User: The target is D-aminoacyl-tRNA deacylase from Phycisphaerae, with this sequence: MRAVIQRVEYAKLHLVDEQGQRALHTQIGIGLVVLLGIAADDAETDAKWIAGKIAHMRIFEDENQKMNLGALDHDPQGQVLVVPNFTVAGQAHKGRRPDFTGAMKPPEAEQLFERVCELIAGEGLEVQRGVFGGDMRVELVNDGPVTIVIESP
The starting binder, a minibinder of 78 residues, has this one: GIIYIIQNGDAGVLVIVDGNSLSLFTEDKALIFTVDPKSEDLEERIEEMVEKNLDDEKEKKAAIKLLKEGLEIIRARQ

Structure prediction before any mutation:
Amino acid sequence: MRAVIQRVEYAKLHLVDEQGQRALHTQIGIGLVVLLGIAADDAETDAKWIAGKIAHMRIFEDENQKMNLGALDHDPQGQVLVVPNFTVAGQAHKGRRPDFTGAMKPPEAEQLFERVCELIAGEGLEVQRGVFGGDMRVELVNDGPVTIVIESP
Amino acid sequence: GIIYIIQNGDAGVLVIVDGNSLSLFTEDKALIFTVDPKSEDLEERIEEMVEKNLDDEKEKKAAIKLLKEGLEIIRARQ
Repeated sequence: MRAVIQRVEYAKLHLVDEQGQRALHTQIGIGLVVLLGIAADDAETDAKWIAGKIAHMRIFEDENQKMNLGALDHDPQGQVLVVPNFTVAGQAHKGRRPDFTGAMKPPEAEQLFERVCELIAGEGLEVQRGVFGGDMRVELVNDGPVTIVIESP
Repeated sequence: GIIYIIQNGDAGVLVIVDGNSLSLFTEDKALIFTVDPKSEDLEERIEEMVEKNLDDEKEKKAAIKLLKEGLEIIRARQ
């Protein structure tokens, strides 16, 4: 399971309907935007690993401008927007390995996506989520910039 | 600055707009454009590069649409 994580000042997610109409679906303030890619071989253990990293990684700056704080420890508490993105799961692996598992298919991918969101929320964070299979427009301001890529073992 | 993530979940196409950069991602392809917002032929070049580099018709249609949307965002900042 892979996540592209951006520290943000804010993010807004709009859904686009078949007529091209945009509607605000959800938003966060200071926090993390997570592009979540679910591979075909992913399981509960991968969801727990990713959710634990998102909840506890030291990505926010303290009073001395050092990245010593997790989302739970920051004031205001970091919010999380999780955006399902199967193209993130399809990347080539480091070391030029040609075989990769590819993206997990619905409905299993959607269930595991929801599980990741539940696990993050279970740590005490406010979690907003995109729509699986949706036509989405995410506007964000990267805070830093800080972008981190994580991949479960 | 403001970053835009433009996604079509059904076609599996993602476009990221960052400054004058357009990045297209599909399941197995990545294309990056640096845009001169004053160029008149960008739409034609976008179509040509998508047709040349992608094979799936659903992906091509979505990619062209999302890249043109990203181009309009860049132009609107001028």
Nothing here was measured in a laboratory; the structures and every effect on binding are computed. Trial 1 puts proline in place of Gly9 and glutamate in place of Asp10, neighbours in a binder loop. Gly9 pairs backbone to backbone with the target's Gly134, and Asp10 only grazes the target's Gly133. Does this double swap reduce the binder's affinity for the target?

Expert: Yes, it is predicted to reduce it, and by a lot, so the starting design remains the current lead. The model finds no dependable placement for either new residue, so there are no contacts to compare. One likely factor is that proline has no backbone N-H to offer in a hydrogen bond, though Asp10 changed too.

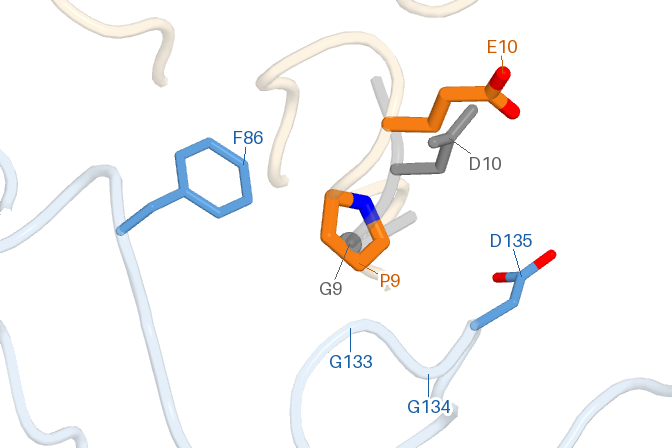
Proline in place of Gly9 and glutamate in place of Asp10, with old side chains gray, new ones orange and the target's Phe86, Gly133, Gly134 and Asp135 blue. These views use one predicted model apiece and draw its polar contacts as dashes; the text counts only contacts that most of the models share.

User: Trial 2 puts threonine in place of Ile3 and glutamate in place of Leu14. Ile3, on the binder's first strand, pairs through its backbone with the target's Leu140 and also rests against it. Leu14, on the second strand, lightly touches the target's Asn85 and Thr87. I would be grateful to learn whether this variant is expected to keep, gain or lose binding.

Expert: It is likely to keep it, at about the level of the current lead, which doesn't change. Thr3 holds both the backbone pairing and the packing on Leu140. Glu14 gains a hydrogen bond to the target's Asn85, but the binder's Gln7 loses its own bond to that residue, which may be why the predicted gain is nil.

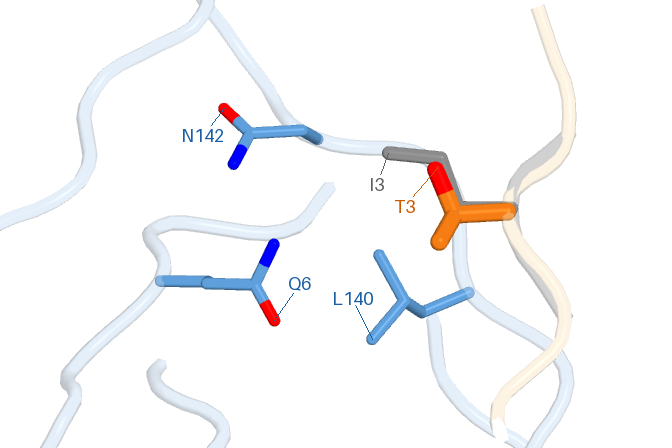
Threonine in place of Ile3, near the target's Gln6, Leu140 and Asn142.

User: Trial 3 has leucine in place of Asp10 and glutamine in place of Glu27. Both sit in binder loops and touch the target lightly: Asp10 at Gly133, Glu27 at Thr87, Gly90 and Ala103. Does the variant outperform the current lead at binding?

Expert: No, the two are predicted to perform alike, and the current lead stays. Leu10 touches Gly133 as lightly as the aspartate did. Gln27 now packs against the target's Gly90 and pairs through its backbone with Gln91. The contacts don't show why this extra bonding adds nothing to the prediction.

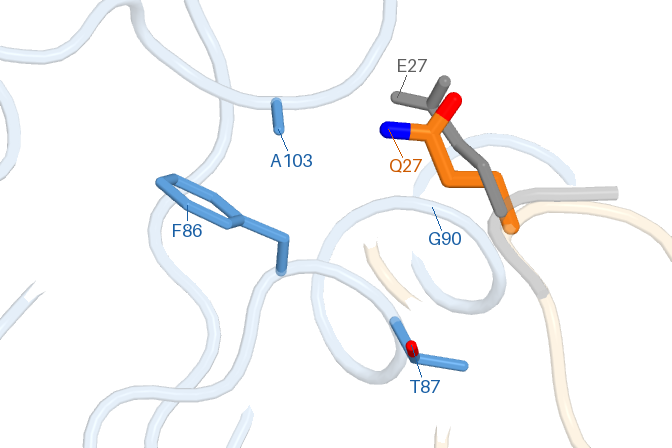
Glutamine in place of Glu27, near the target's Phe86, Thr87, Gly90 and Ala103.

User: Trial 4 brings lysine in place of Ile2 and glutamine in place of Leu14. Ile2, in the loop leading into the first strand, packs against the target's Glu139; Leu14 makes slight contact with Asn85 and Thr87. What is the expected affinity change?

Expert: None to speak of, so the current lead is unchanged. Lys2 still lies against Glu139 and adds a salt bridge to it, a natural match of opposite charges. Gln14 keeps only a light touch on Thr87. Perhaps the salt bridge is worth little at an exposed edge, but the contacts don't settle it.

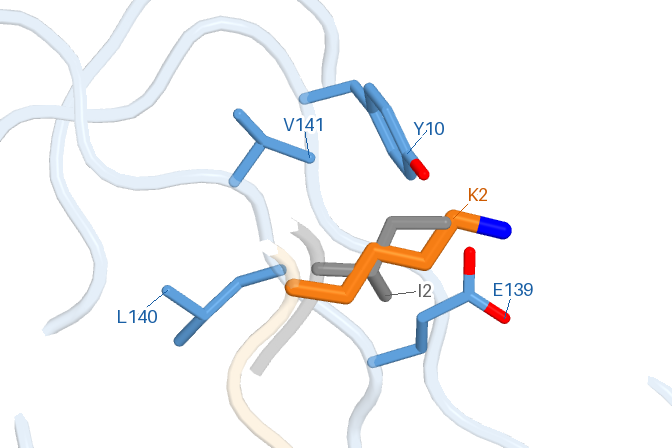
Lysine in place of Ile2, near the target's Tyr10, Glu139, Leu140 and Val141.

User: Trial 5 puts leucine in place of Gln7 and serine in place of Asp28. On the first strand, Gln7's side chain hydrogen-bonds to the backbone of the target's Pro84 and to Asn85, while its backbone bonds to Met136 and Arg137. Asp28, in a loop, has no steady contact with the target. How do you rate this double swap as a modification to the binder's binding?

Expert: Beneficial, most likely, and by a large margin: this variant becomes the current lead, carrying Leu7 and Ser28. Leu7 gives up the side chain's hydrogen bonds but packs on the target's Val83 and Met136, and its backbone bonds remain. A nonpolar side chain probably suits these nonpolar neighbours better. Ser28 has no steady contact either, though its share can't be separated here.

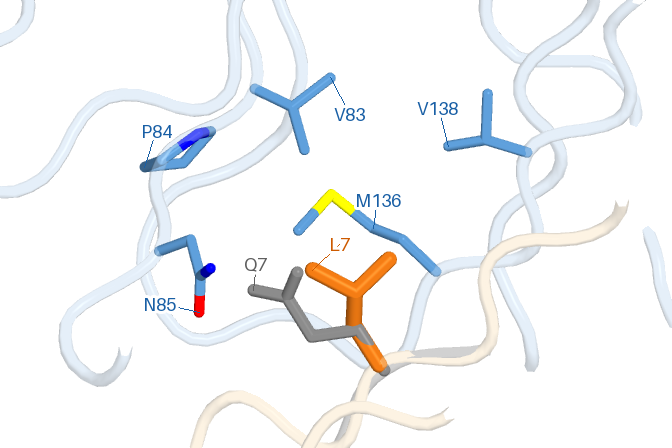
Leucine in place of Gln7, near the target's Val83, Pro84, Asn85, Met136 and Val138.

User: Trial 6 sets glutamate in place of Ile3 and methionine in place of Tyr4, side by side on the first strand. Ile3 pairs with and packs on the target's Leu140, and Tyr4 lies against Glu139. Does this reduce the binder's affinity for the target?

Expert: Yes, a large reduction is predicted, and the current lead stands. Neither new residue is placed with any confidence, so there are no contacts to read. A charged glutamate is a likely misfit where isoleucine met Leu140, but Tyr4 was lost in the same step.

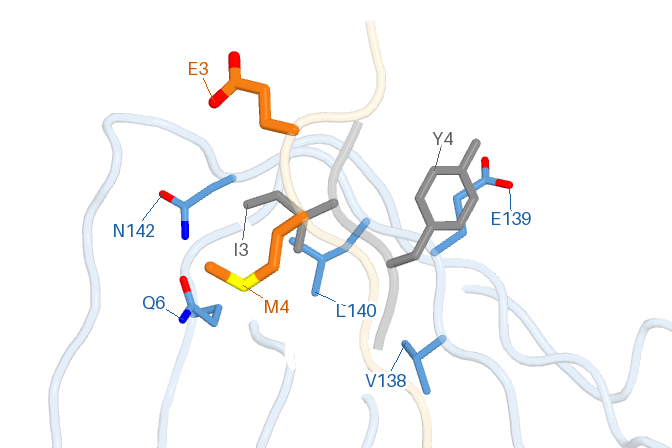
Glutamate in place of Ile3 and methionine in place of Tyr4, near the target's Gln6, Val138, Glu139, Leu140 and Asn142.

User: Trial 7 tries leucine in place of Ile6 and lysine in place of Asp10. Ile6, on the first strand, packs on the target's Arg137; Asp10 skims Gly133. Is this variant expected to keep, gain or lose binding to the target?

Expert: It is likely to gain binding, a plain step up, so Leu6 and Lys10 join the current lead. Leu6 packs on Arg137 just as isoleucine did, and Lys10 adds only a faint touch on the target's Phe86. Contacts this similar don't explain the gain or say which swap earns it.

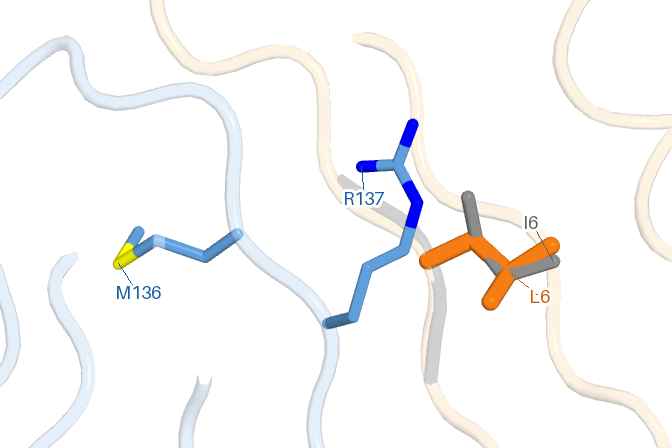
Leucine in place of Ile6, near the target's Met136 and Arg137.

User: Trial 8 has glutamine in place of Leu7 and serine in place of Asn8. In the current lead, Leu7 packs on the target's Val83, Asn85 and Met136 and keeps its backbone bonds to Met136 and Arg137. Asn8, next along the strand, lightly meets Gly134 and Asp135. Does the variant outperform the current lead at binding?

Expert: No, it is predicted to underperform badly, and the current lead is kept. Gln7 regains its side-chain bonds to Pro84's backbone and to Asn85, and Ser8 bonds to Asp135. Yet the binder's Gly9 loses its pairing with Gly134, and Glu69 no longer packs on Arg137. The new polar bonds probably don't repay the lost nonpolar packing, though two residues changed.

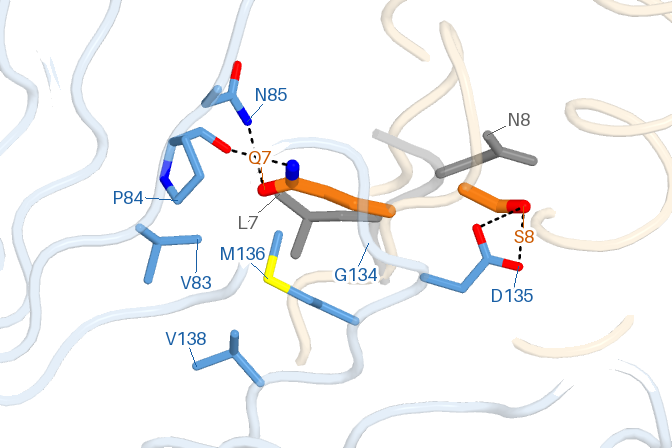
Glutamine in place of Leu7 and serine in place of Asn8, near the target's Val83, Pro84, Asn85, Gly134, Asp135, Met136 and Val138.

User: Trial 9 again puts glutamine in place of Leu7, now with aspartate in place of Ser28, so both positions return to their starting residues. Leu7 has the packing just described, and Ser28 grazes the target's Gln91 and Lys94. What is the expected affinity change?

Expert: A decrease, and a large one; the current lead holds. Gln7 bonds once more to Pro84's backbone and Asn85, and still packs on Met136. Asp28 has no steady contact. Ile2's packing on Glu139 and Gly9's pairing with Gly134 both disappear. Glutamine has now fared poorly beside two different partners, which points to position 7 itself.

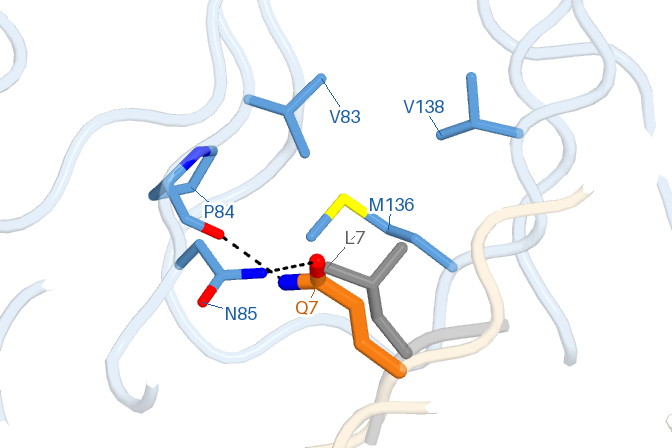
Glutamine in place of Leu7, near the target's Val83, Pro84, Asn85, Met136 and Val138.

User: Trial 10 uses methionine twice, in place of Leu6 and in place of Glu27. Leu6 packs on the target's Arg137, and Glu27 brushes a patch of the target from Thr87 to Ala103. How do you rate the pair as a modification to the binder's binding?

Expert: Neutral, most likely, so the current lead doesn't change. Met6 still packs on Arg137, and Met27 settles against the target's Phe86 and Gly90. Against that, Leu7's backbone loses its bond to Arg137, which may offset the added packing.

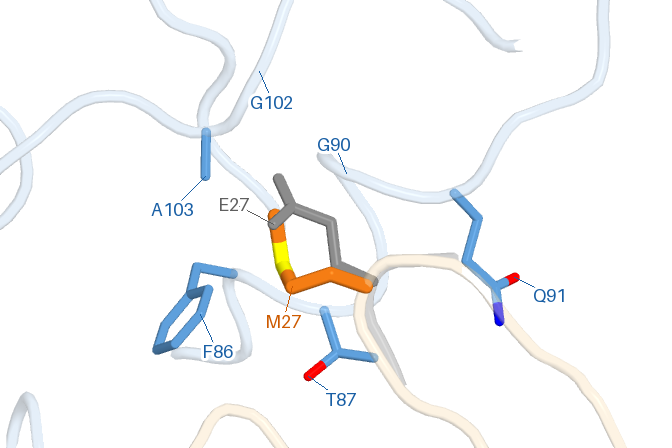
Methionine in place of Glu27, near the target's Phe86, Thr87, Gly90, Gln91, Gly102 and Ala103.

User: Trial 11 puts arginine in place of Leu7 and valine in place of Leu14. Leu7 packs on the target's Val83, Asn85 and Met136; Leu14 lightly touches Leu35 and Asn85. Does this reduce the binder's affinity for the target?

Expert: Yes, it is predicted to reduce it greatly, and the current lead remains. Arg7's side chain bonds to the backbone of Gly134 and packs on Met136, but contact with Val83 is gone. Val14 packs on the target's Phe86. A charged side chain is probably a poor match for the nonpolar spot leucine filled, with the caveat that Leu14 changed too.

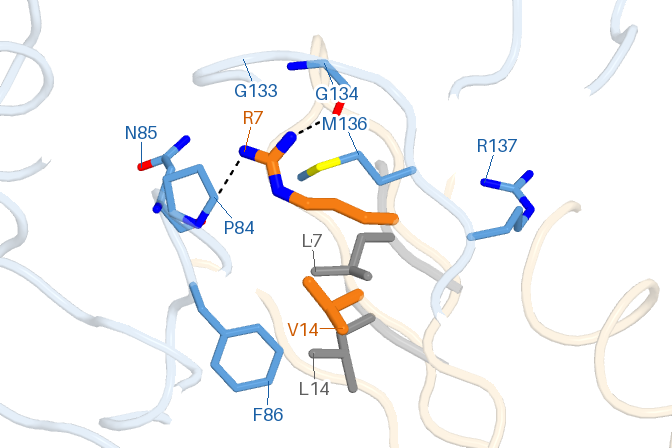
Arginine in place of Leu7 and valine in place of Leu14, near the target's Pro84, Asn85, Phe86, Gly133, Gly134, Met136 and Arg137.

User: Trial 12 pairs glutamine in place of Leu7 with tyrosine in place of Leu66. Leu7's contacts are as before, while Leu66, on the binder's second helix, just reaches the target's Arg137. Would you expect this variant to keep, gain or lose binding?

Expert: It is likely to lose binding, heavily, so the current lead stays. Tyr66 looks productive, with a hydrogen bond to the target's Asp135 and packing on Arg137. Gln7 again bonds to Pro84's backbone and Asn85, but Gly9's pairing with Gly134 is lost. Glutamine's third poor showing, with a third partner, again suggests that polarity is costly at position 7.

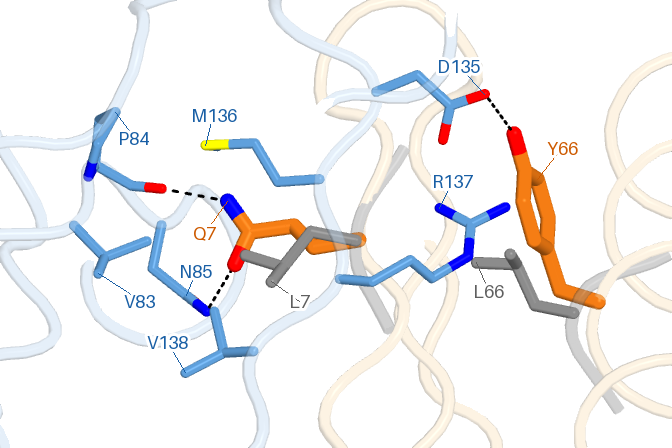
Glutamine in place of Leu7 and tyrosine in place of Leu66, near the target's Val83, Pro84, Asn85, Asp135, Met136, Arg137 and Val138.

User: Trial 13 places tryptophan in place of Ser28 and also in place of Glu69. Ser28 grazes Gln91 and Lys94. Glu69, on the second helix, forms salt bridges with the target's Arg22 and Arg137. Does the variant outperform the current lead at binding?

Expert: No, it is predicted to fall far short, and the current lead stands. Trp28 packs on the target's Phe100 and Gly102, and Trp69 on Val16, Arg22 and Arg137. More surface is covered, but both salt bridges are gone. Losing the negative charge that faced two arginines is a likely cause, though Trp28 could contribute.

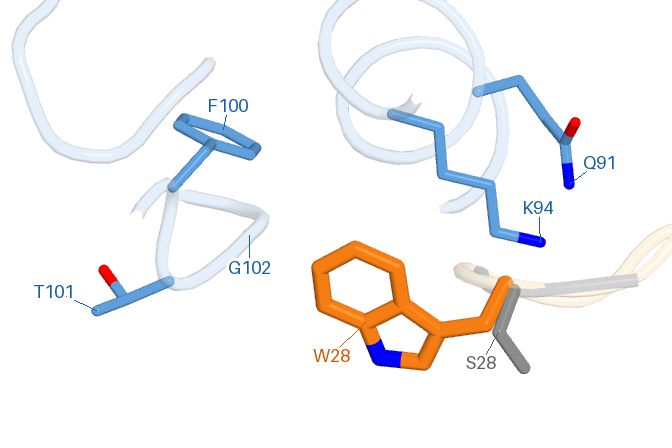
Tryptophan in place of Ser28, near the target's Gln91, Lys94, Phe100, Thr101 and Gly102.

User: Trial 14 puts tyrosine in place of Gly1 and phenylalanine in place of Val13. Gly1, at the start of the chain, faintly touches the target's Leu140 and Val141; Val13, on the second strand, faintly touches Thr87. What is the expected affinity change?

Expert: A decrease, plain but not among the largest, so the current lead is kept. Tyr1 and Phe13 still make only glancing contact, with Phe13 now near Phe86. The contacts don't explain the loss, and nothing separates the two swaps.

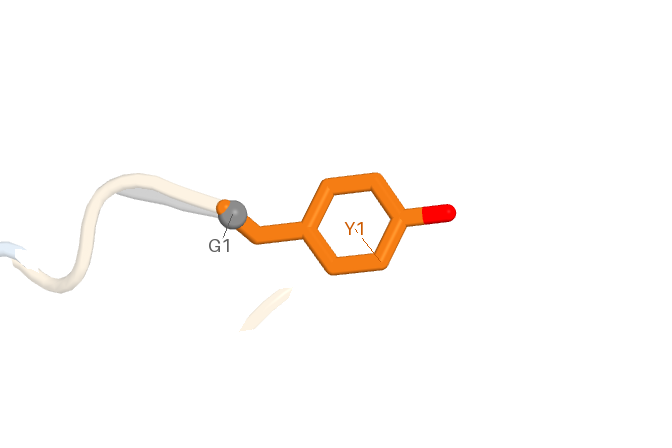
Tyrosine in place of Gly1, with no target residue close enough to be drawn.

User: Trial 15 has tyrosine in place of both Leu7 and Gly9. Leu7 packs on Val83, Asn85 and Met136, and Gly9 pairs through its backbone with Gly134. How do you rate this as a modification to the binder's binding?

Expert: Harmful, most likely, and strongly so; the current lead holds. Tyr7 keeps Asn85 and Met136 but loses Val83. Tyr9 packs on the target's Phe132 and Gly133, and its backbone bonds to Asp135 instead of Gly134. Two bulky rings are probably too large for these positions, but the trial can't say which does more harm.

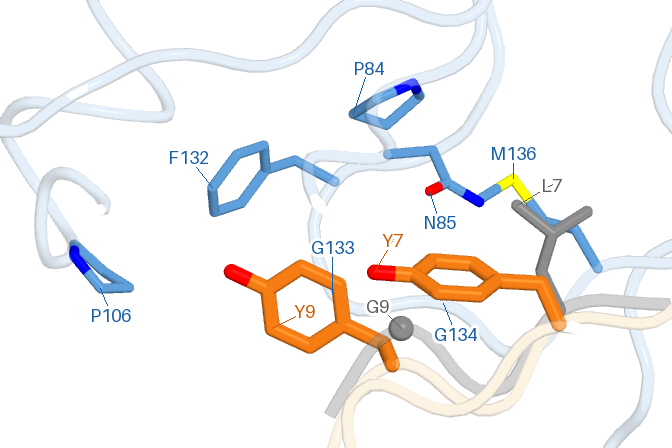
Tyrosine in place of Leu7 and of Gly9, near the target's Pro84, Asn85, Pro106, Phe132, Gly133, Gly134 and Met136.

User: Trial 16 puts alanine in place of Leu6 and glycine in place of Glu69. Leu6 packs on Arg137, and Glu69 bridges Arg22 and Arg137. Does this reduce the binder's affinity for the target?

Expert: Yes, a large reduction is predicted, and the current lead remains. Ala6 still packs on Arg137, with a smaller side chain, while Gly69 has no steady contact with the target. The missing charge at 69 is a likely contributor, but the shortened side chain at 6 can't be ruled out.

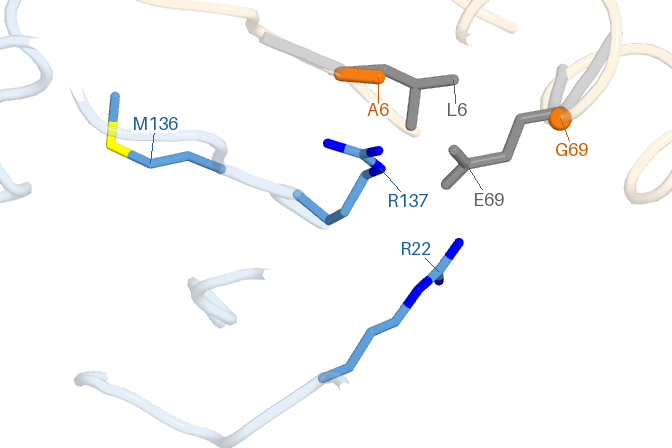
Alanine in place of Leu6 and glycine in place of Glu69, near the target's Arg22, Met136 and Arg137.

User: Trial 17 tries alanine in place of Gly9 and tryptophan in place of Val13. Gly9 has its backbone pairing with Gly134, and Val13 its faint touch on Thr87. Is the variant expected to keep, gain or lose binding to the target?

Expert: It is likely to lose binding, again by a wide margin, so the current lead stays. Ala9 packs on the target's Gly133 and Gly134, but its backbone bonds to Asp135 rather than Gly134. Trp13 merely brushes Asn85. Even a small side chain may crowd position 9, though the bulky tryptophan could equally be at fault.

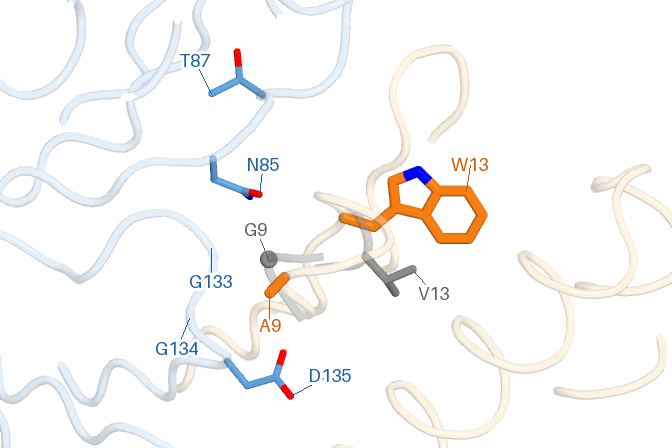
Alanine in place of Gly9 and tryptophan in place of Val13, near the target's Asn85, Thr87, Gly133, Gly134 and Asp135.

User: Trial 18 puts serine in place of Asn8 and threonine in place of Ile32. Asn8 lightly touches Gly134 and Asp135; Ile32, on the fourth strand, has no steady contact with the target. Does the variant outperform the current lead at binding?

Expert: Yes, it is predicted to outperform it by a plain margin, and Ser8 and Thr32 are carried forward. Ser8 touches the same two residues as lightly as before, and Thr32 still has no steady contact. The binder's Ile5 adds packing on Leu140, but the contacts don't really explain the gain.

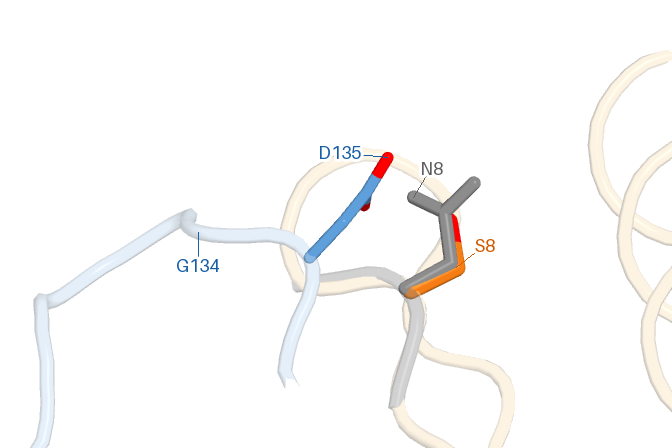
Serine in place of Asn8, near the target's Gly134 and Asp135.

User: Which design is best overall, and what does this target want from a binder?

Expert: The best is the variant from trial 18, predicted to bind far better than the start. It carries Leu6, Leu7, Ser8, Lys10, Ser28 and Thr32: GIIYILLSGKAGVLVIVDGNSLSLFTESKALTFTVDPKSEDLEERIEEMVEKNLDDEKEKKAAIKLLKEGLEIIRARQ

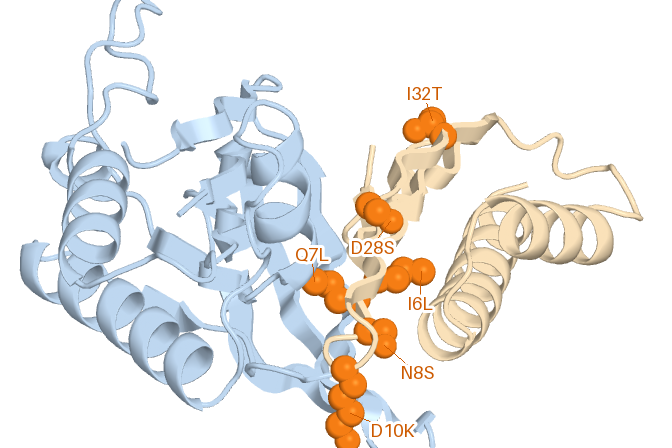
The whole final complex, target pale blue and binder pale orange, with the side chains that differ from the start as orange spheres.

The predictions favor a first strand that pairs with the target's strand from Met136 to Leu140. Position 7 gives the clearest lesson: it wants a mid-sized nonpolar side chain against Val83 and Met136. Glutamine does poorly there with three different partners, despite its extra hydrogen bonds. Arginine and tyrosine also do poorly, each tried alongside another swap.

Position 3 tolerates threonine but probably not glutamate, which was tested only together with the loss of Tyr4. Position 6 accepts isoleucine, leucine or methionine against Arg137; alanine is doubtful. Position 9 is best left as glycine, since proline, tyrosine and alanine all accompany large predicted losses, though never alone. Position 69 favors glutamate, whose negative charge faces Arg22 and Arg137; tryptophan and glycine there both coincide with large losses.

The edges are more forgiving. Lysine at 2, leucine at 10, and glutamine or methionine at 27 change little in the predictions. Large aromatic residues at 1, 13 and 28 appear only in variants that lose ground, so they are a risk rather than a proven fault. Above all, a new contact is no guarantee of a predicted gain: several losing variants add hydrogen bonds or packing while giving up something the interface seems to need more.